A patch of loops and strand residues, lined with tyrosines and aliphatic side chains and dotted with acidic groups, is the surface this binder covers. It belongs to a lipocalin-like domain-containing protein from Flavobacteriaceae, and the binder is a 64-residue miniprotein that lays two helices against it.

Target sequence: MKIKKLLPFIFGLIFTTISCSSDDVDLNPNYPSEFINTWLESYEESYGIYRPSDYKIFPESIYRQSYTFMINNECEYLVLSPVDAHYIEKGYWEYIEKDNVINIYNPDKELFKKLKVTSIAAELLQIE

Starting binder: NPNLDRASLEIEIRHLIWELRQFEEQEREVDQQSDSSAARERKMIRAMMEFLRRQLRKLLRELQ

A model of the two together, with the target as the first chain:
């Protein structure tokens, strides 16, 4: 009947801007591309271990942290609700390579959390 | 199957304790800020910790 709903991936709003090139949007990210994923906490393996959301069927949990890191420094993270109606908040992230730290900022661009990264690979994000 | 239930409870209990410690650290980082937005963030963090403490008490009762 109804097929699948594939949300359009981005496509195609290309405006060739001939305008000045002065804005130095940093499109040279200083982070490994592996960070770009949706990560779920896999505390059953070990504390601070994160796996991609499609890595396995995660067991039911009272609280399982989630981080999604996207290009252009956008992110999403789980916020606990006092009444077990947890929600996803959208914010910003940056990776500080010299310290191996991810800074997460809330929608008002205030520091929300610092994550000390001890390992990053295709299917592993490890936080101290 | 009480051993499996016990092992699962212990995993969740240890995880909640670890998460409470992470929230305590986050609370300390926010406490270094002095503006009104920090006050709201502190209140939210403390509410999250209160939820986790309630869940931890429930799990500890089930472990008995």
């Amino acid at each position: 009947m109804k097929i699948k709903k594939l949300l359009p991936f981005i496509f195609g709003l290309i405006f060739t801007t001939i305008s000045c090139s002065s804005d130095d949007v940093d499109l040279n990210p200083n982070y490994p591309s592996e960070f770009i994923n949706t990560w779920l906490e896999s505390y059953e393996e070990s504390y601070g271990i994160y796996r991609p959301s499609d890595y396995k069927i995660f067991p039911e949990s009272i609280y399982r942290q989630s981080y999604t890191f996207m290009i252009n420094n956008e992110c999403e993270y789980l916020v606990l609700s006092p009444v077990d109606a947890h929600y996803i908040e959208k914010g910003y992230w940056e990776y500080i390579e010299k310290d191996n730290v991810i800074n997460i900022y809330n929608p008002d661009k205030e520091l929300f959390k610092k994550l000390k990264v001890t390992s990053i690979a295709a299917e592993l994000l490890q936080i101290e | 199957n009480p051993n499996l239930d016990r092992a699962s409870l212990e995993i969740e209990i240890r995880h909640l304790i670890w998460e409470l410690r992470q929230f305590e650290e986050q609370e300390r980082e926010v406490d270094q800020q002095s503006d009104s937005s920090a006050a709201r963030e502190r209140k939210m963090i403390r509410a999250m910790m209160e939820f986790l403490r309630r869940q931890l008490r429930k799990l500890l009762r089930e472990l008995q």

All structures and binding effects here are computed, not measured. Each design makes one binder mutation in the best design so far, initially the starting sequence, and is compared with it.

Problem: Ile11, on the binder's first helix, rests against target Tyr43. What does Ile11Ala do?

Solution: The predicted effect is negative. Alanine makes no lasting target contact, and neighboring binder Glu12 shifts its packing from target Tyr43 to Ile62. A methyl group is probably too short to cover the tyrosine ring.

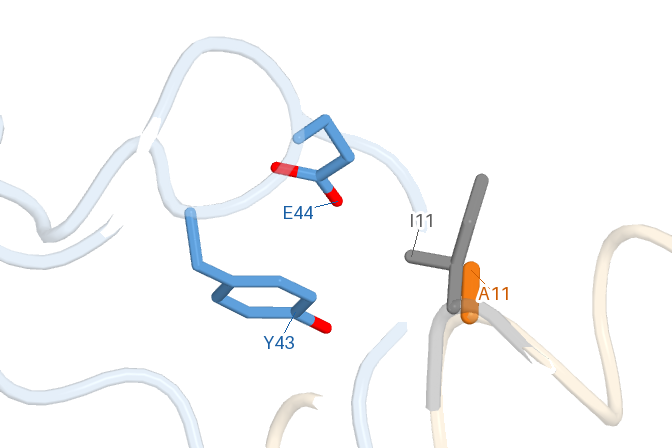
Ile11Ala, with the old side chain in gray, the new one in orange, and target Tyr43 and Glu44 in blue. Only one of the repeated predictions is pictured each time, with dashes for its possible hydrogen bonds; the description keeps to bonds found in a majority of the models.

Problem: On the second helix, Leu52 touches target Tyr63 and Leu80. How does Leu52Tyr fare?

Solution: It comes out behind in the prediction. Tyrosine keeps Leu80 but loses Tyr63, and binder Phe51 parts from target Ile62 and His86. The larger ring may disturb a closely fitted hydrophobic cluster.

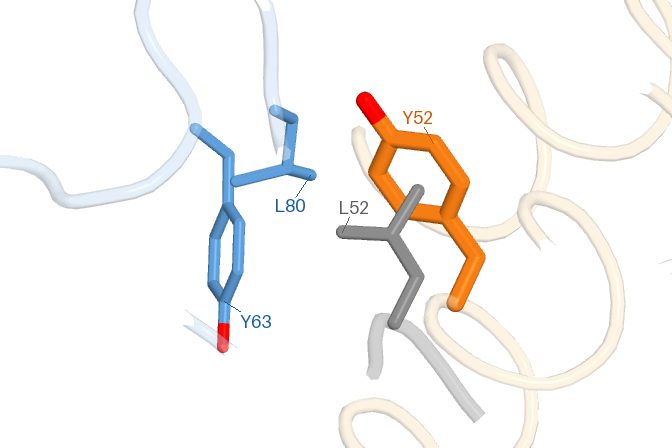
Leu52Tyr beside target Tyr63 and Leu80.

Problem: Gln55, also on the second helix, lies against target Ile62. What happens with Gln55Arg?

Solution: The modelled interaction gets much weaker. The binder can no longer be placed reliably, so contacts offer no explanation, though a long, charged side chain may suit isoleucine poorly.

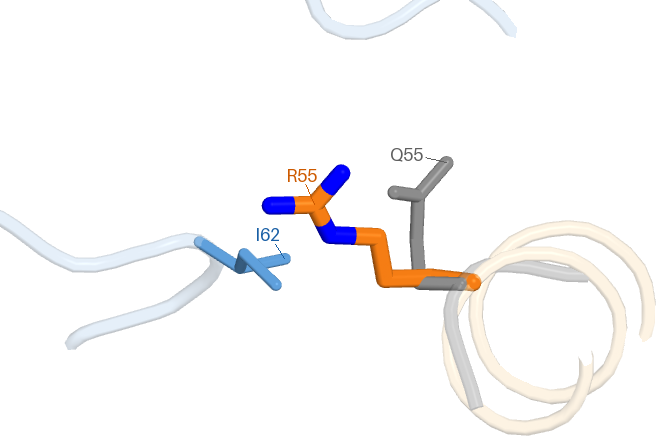
Gln55Arg, overlaid on the earlier complex, near target Ile62.

Problem: Glu12, on the first helix, touches and hydrogen-bonds to target Tyr43, close to the similarly charged Glu44. What follows from Glu12Leu?

Solution: It is predicted to impair binding severely. Leucine contacts target Tyr43 and Tyr63, but the hydrogen bond is gone, and binder His15 and Glu19 lose Tyr63. These losses apparently outweigh both the relief of charge repulsion and the new contacts nearby.

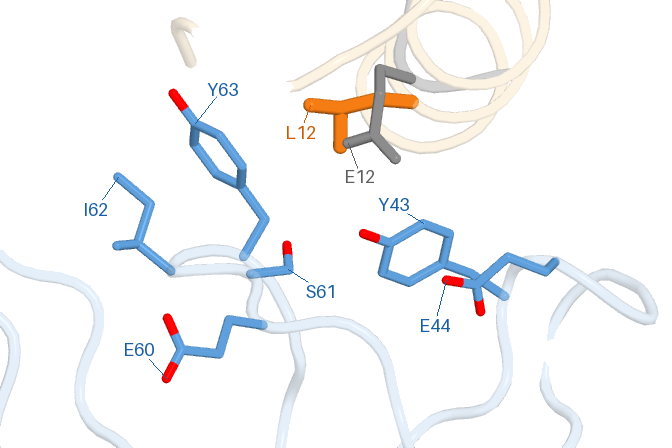
Glu12Leu among target Tyr43, Glu44, Ile62 and Tyr63.

Problem: His15, midway along the first helix, hydrogen-bonds to target Glu41 and nestles against it, Tyr43 and Tyr63. What is the effect of His15Leu?

Solution: The mutation is predicted to be highly damaging, and no dependable bound arrangement emerges. Leucine has neither a flat ring nor polar atoms, and both may matter here.

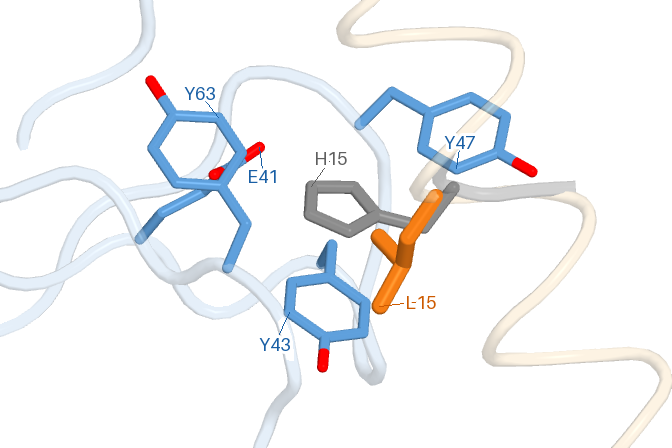
His15Leu, overlaid on the earlier complex, with target Glu41, Tyr43, Tyr47 and Tyr63.

Problem: Phe23, on the first helix, contacts target Leu80. What comes of adding a hydroxyl through Phe23Tyr?

Solution: Predicted binding is essentially unchanged, so phenylalanine stays. Tyrosine gives up Leu80 for a hydrogen bond to target Tyr63, seemingly an even trade.

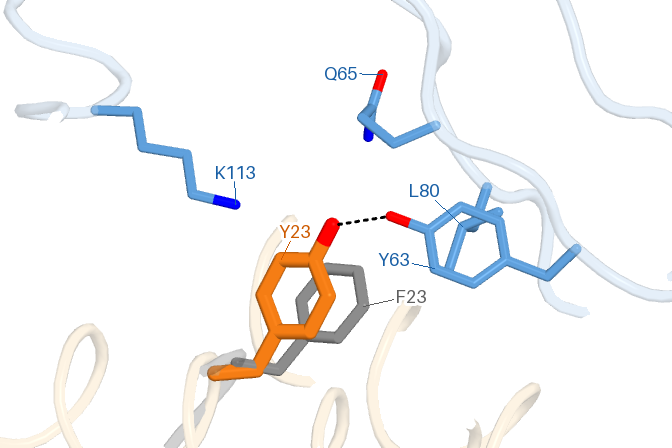
Phe23Tyr with target Tyr63, Gln65, Leu80 and Lys113.

Problem: Phe51, on the second helix, sits among target Ile62, Pro82, Asp84 and His86. How does Phe51Trp compare?

Solution: It is predicted to be tolerated, without a gain to carry forward. Tryptophan exchanges Asp84 for target Leu80 and keeps the other partners, suggesting that either large aromatic ring can fill this space.

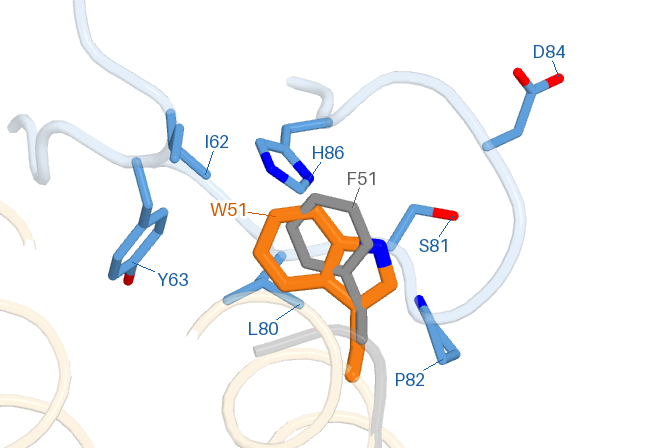
Phe51Trp among target Ile62, Leu80, Pro82, Asp84 and His86.

Problem: His15Trp puts a larger ring where histidine meets target Glu41, Tyr43 and Tyr63. What is the result?

Solution: This design comes out far behind in the prediction, and its position on the target is uncertain. Tryptophan can donate a hydrogen bond, but its bulk may not fit between the tyrosines.

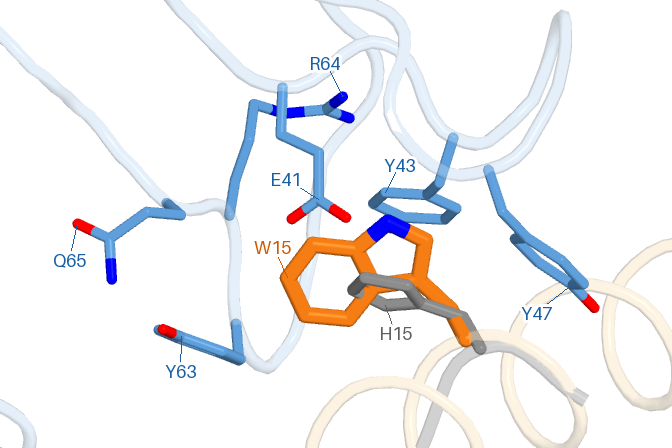
His15Trp, overlaid on the earlier complex, near target Glu41, Tyr43, Tyr47 and Tyr63.

Problem: Trp18, on the first helix, leans on target Tyr47. What does Trp18Leu change?

Solution: The predicted effect is neutral, and tryptophan is retained. Leucine still reaches Tyr47, so this contact does not appear to need a large ring.

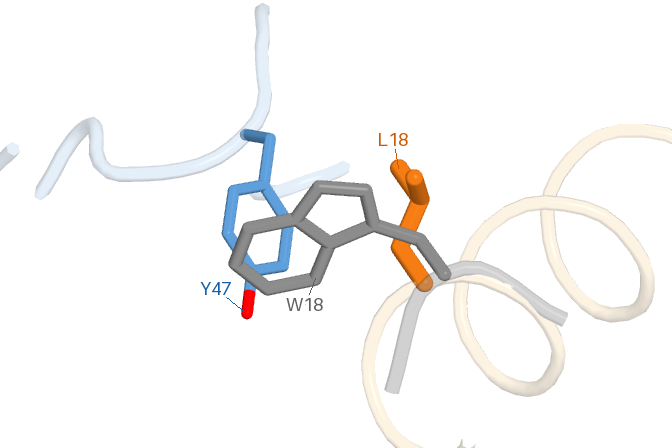
Trp18Leu beside target Tyr47, with the old binder overlaid on the new complex.

Problem: His15Gln offers an amide in place of the ring that contacts target Glu41, Tyr43 and Tyr63. How does it do?

Solution: The predicted effect is strongly negative, with no trustworthy placement of the binder. Hydrogen-bonding ability alone seems insufficient, and histidine's compact shape may matter too.

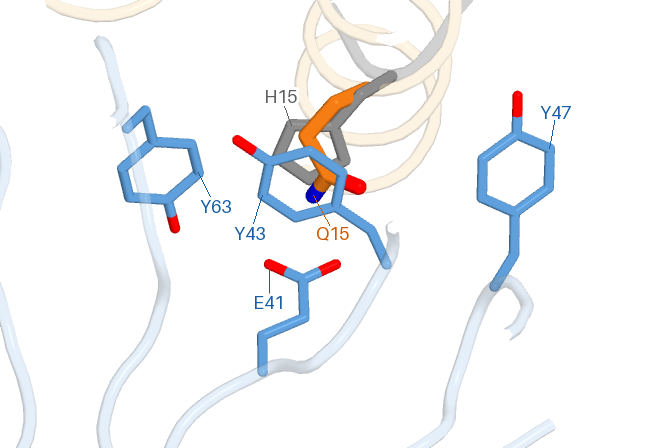
His15Gln, overlaid on the earlier complex, with target Glu41, Tyr43, Tyr47 and Tyr63.

Problem: Gln55Asp replaces the glutamine touching target Ile62 with a shorter, acidic residue. What happens?

Solution: The modelled interaction gets far weaker. Aspartate only grazes Ile62, and binder Phe51 loses that residue too. Together with the arginine design, this suggests that the position prefers an uncharged side chain with enough reach.

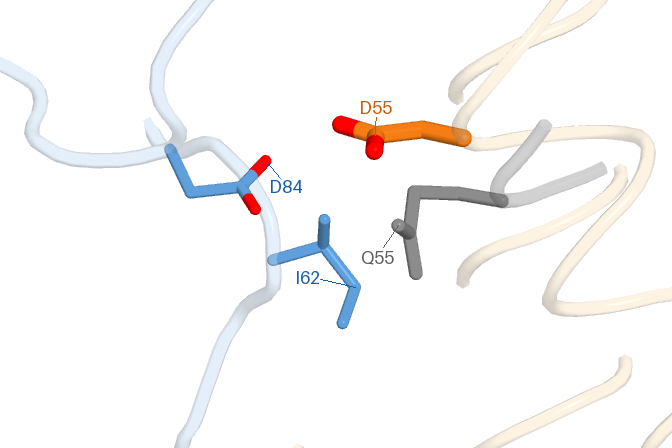
Gln55Asp near target Ile62 and Asp84.

Problem: Leu16, on the first helix, just brushes target Ile62. What does the extra bulk of Leu16Trp bring?

Solution: It is predicted to be very damaging. Tryptophan contacts target Ile62 and Tyr63, but the binder shifts: its Phe51 loses target Ile62 and His86, and its Leu52 loses target Leu80. The local gain likely comes at the second helix's expense.

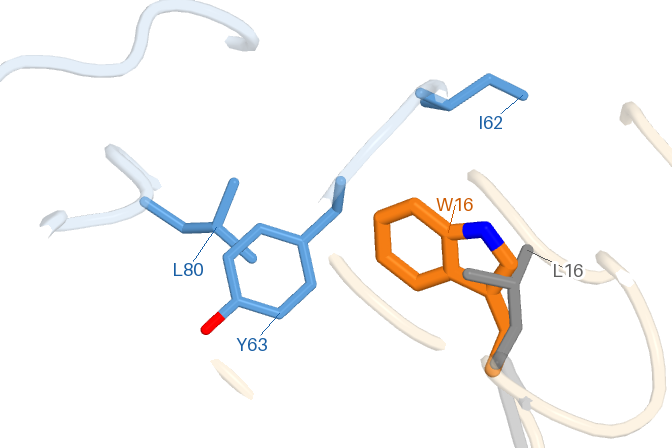
Leu16Trp with target Ile62, Tyr63 and Leu80.

Problem: Phe51Thr puts a small polar residue where the ring meets target Ile62, Pro82, Asp84 and His86. How does it fare?

Solution: It comes out far behind in the prediction, leaving no reliable complex to inspect. Since tryptophan is tolerated here, the probable cause is the loss of a broad hydrophobic surface.

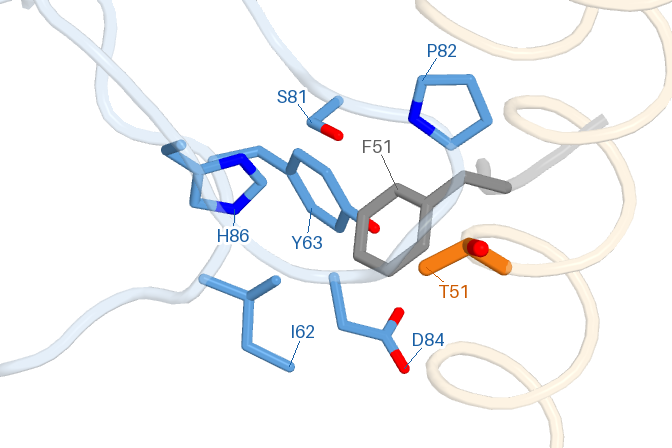
Phe51Thr with target Ile62, Pro82, Asp84 and His86.

Problem: Leu4, in the binder's N-terminal loop, has no consistent target contact. What does Leu4Phe do?

Solution: It is predicted to improve binding, making this the best design so far. Phenylalanine settles against target Ile62, and binder Glu12 gains a hydrogen bond to that residue's backbone. The ring may anchor a previously loose end.

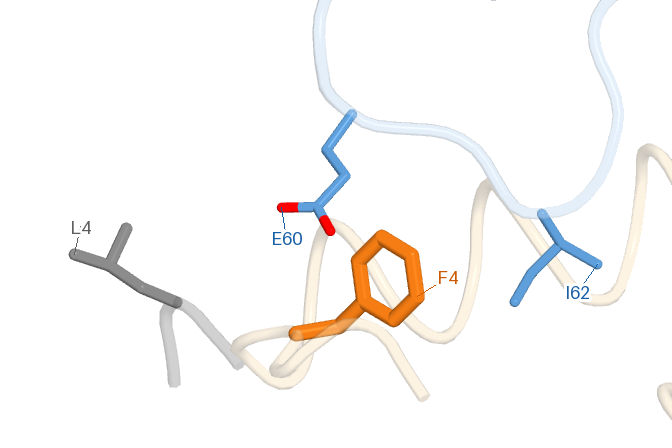
Leu4Phe near target Glu60 and Ile62, with the old binder overlaid on the new complex.

Problem: With Phe4 in place, His15Tyr changes the ring facing target Glu41, Tyr43 and Tyr63. What follows?

Solution: The mutation is predicted to impair binding greatly, and the binder finds no convincing position. Leucine, tryptophan, glutamine and tyrosine all fall well short, suggesting that the site needs histidine's particular combination of size, shape and polarity.

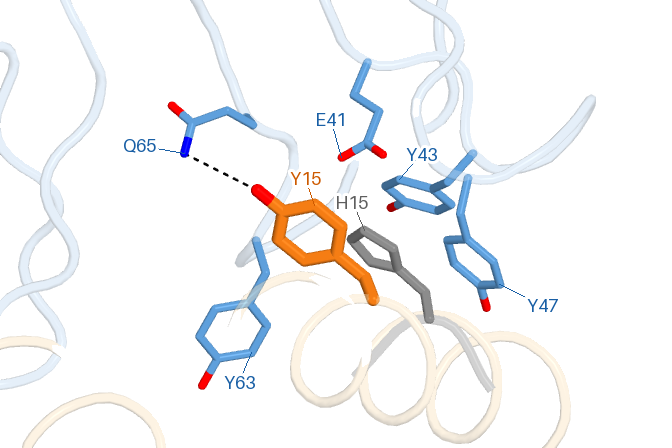
His15Tyr with target Glu41, Tyr43, Tyr47 and Tyr63.

Problem: Met48, on the second helix, touches target Leu80 and Phe112. What is the effect of Met48Gln?

Solution: The modelled interaction gets stronger, and the mutation is kept. Glutamine loses Phe112 but stays against Leu80 and hydrogen-bonds to its backbone, while binder Phe4 gains target Glu60 and Ser61. An amide of about methionine's length plausibly preserves packing while satisfying a backbone polar group.

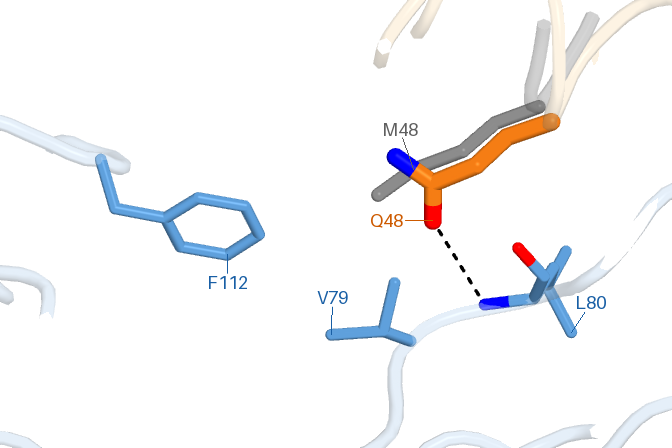
Met48Gln beside target Val79, Leu80 and Phe112.

Problem: Trp18His places a smaller, more polar ring where tryptophan meets target Tyr47. How does it compare?

Solution: It comes out level in the prediction and is not adopted. Histidine keeps Tyr47. Binder His15 loses its hydrogen bond and packing with target Glu41, while binder Arg54 gains a salt bridge to target Asp84. These changes may cancel, and they suggest that the hydrogen bond alone does not explain His15's importance.

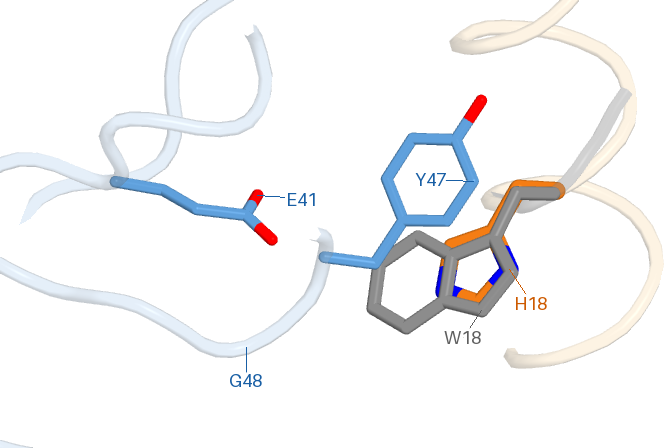
Trp18His with target Glu41, Tyr47 and Gly48.

Problem: Arg14, on the first helix, hydrogen-bonds through its backbone to target Tyr47. What happens with Arg14Gly?

Solution: The predicted effect is sharply negative, and the bound arrangement becomes uncertain. The contact does not explain this, since glycine has the same backbone groups, but its flexibility may destabilize the helix next to binder His15.

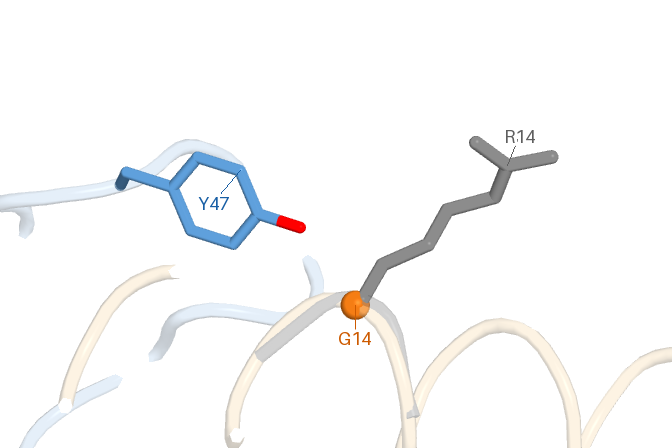
Arg14Gly, overlaid on the earlier complex, near target Tyr47.

Problem: The binder's own Glu41, on the second helix, scarcely reaches target Leu111 and Phe112. What does Glu41Arg do?

Solution: It is predicted to be advantageous and is carried forward. Arginine lies against Leu111 and hydrogen-bonds to the Phe112 backbone, which binder Gln26 releases. Binder Arg54 also forms a salt bridge with target Asp84. Arginine's reach and hydrogen-bond donors probably help, and its charge may suit the acidic surroundings.

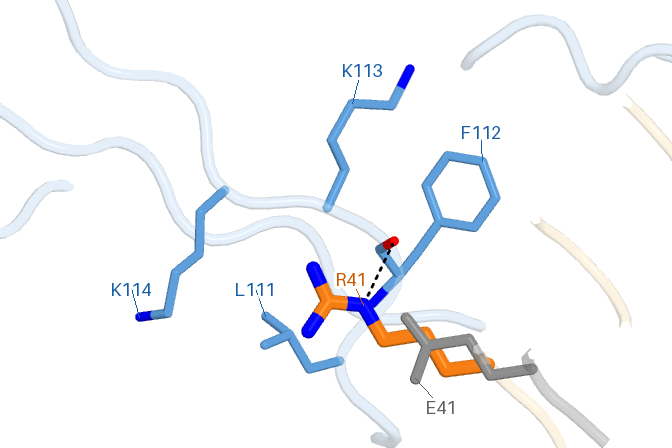
Binder Glu41Arg with target Leu111, Phe112, Lys113 and Lys114.

The best design overall combines Leu4Phe, Met48Gln and Glu41Arg. It comes out far ahead of the start in the prediction, with a confidently modelled interface.

Final binder: NPNFDRASLEIEIRHLIWELRQFEEQEREVDQQSDSSAARRRKMIRAQMEFLRRQLRKLLRELQ

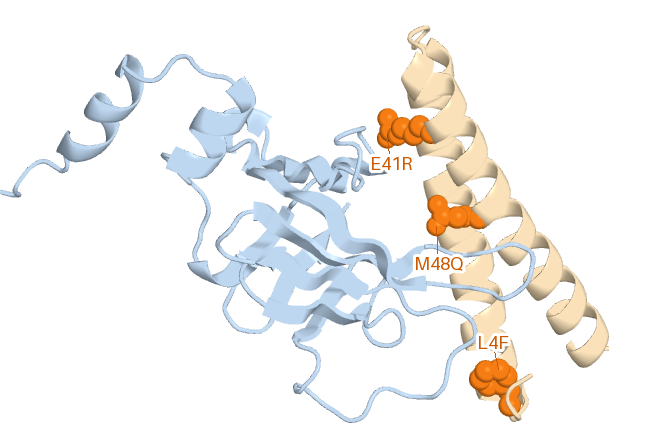
The final complex, with the target in pale blue, the binder in pale orange and the mutated side chains as orange spheres.

So what does this target want? At the center, the predictions favor histidine at binder position 15, against target Glu41 and the surrounding tyrosines, and glutamate at 12, hydrogen-bonded to target Tyr43. On the second helix, they favor a large aromatic at 51, leucine at 52 and uncharged glutamine at 55, which together cover target Ile62, Tyr63 and Leu80. Binder positions 18 and 23 accept the alternatives tried.

The predicted gains lie around that center: an aromatic ring at binder position 4 for target Ile62, and glutamine at 48 and arginine at 41, which both pack and hydrogen-bond to the target's backbone. In the binder, the predictions argue against replacing His15, shrinking 11 or 51, adding bulk at 16 or 52, or placing leucine at 12, a charge at 55 or glycine at 14.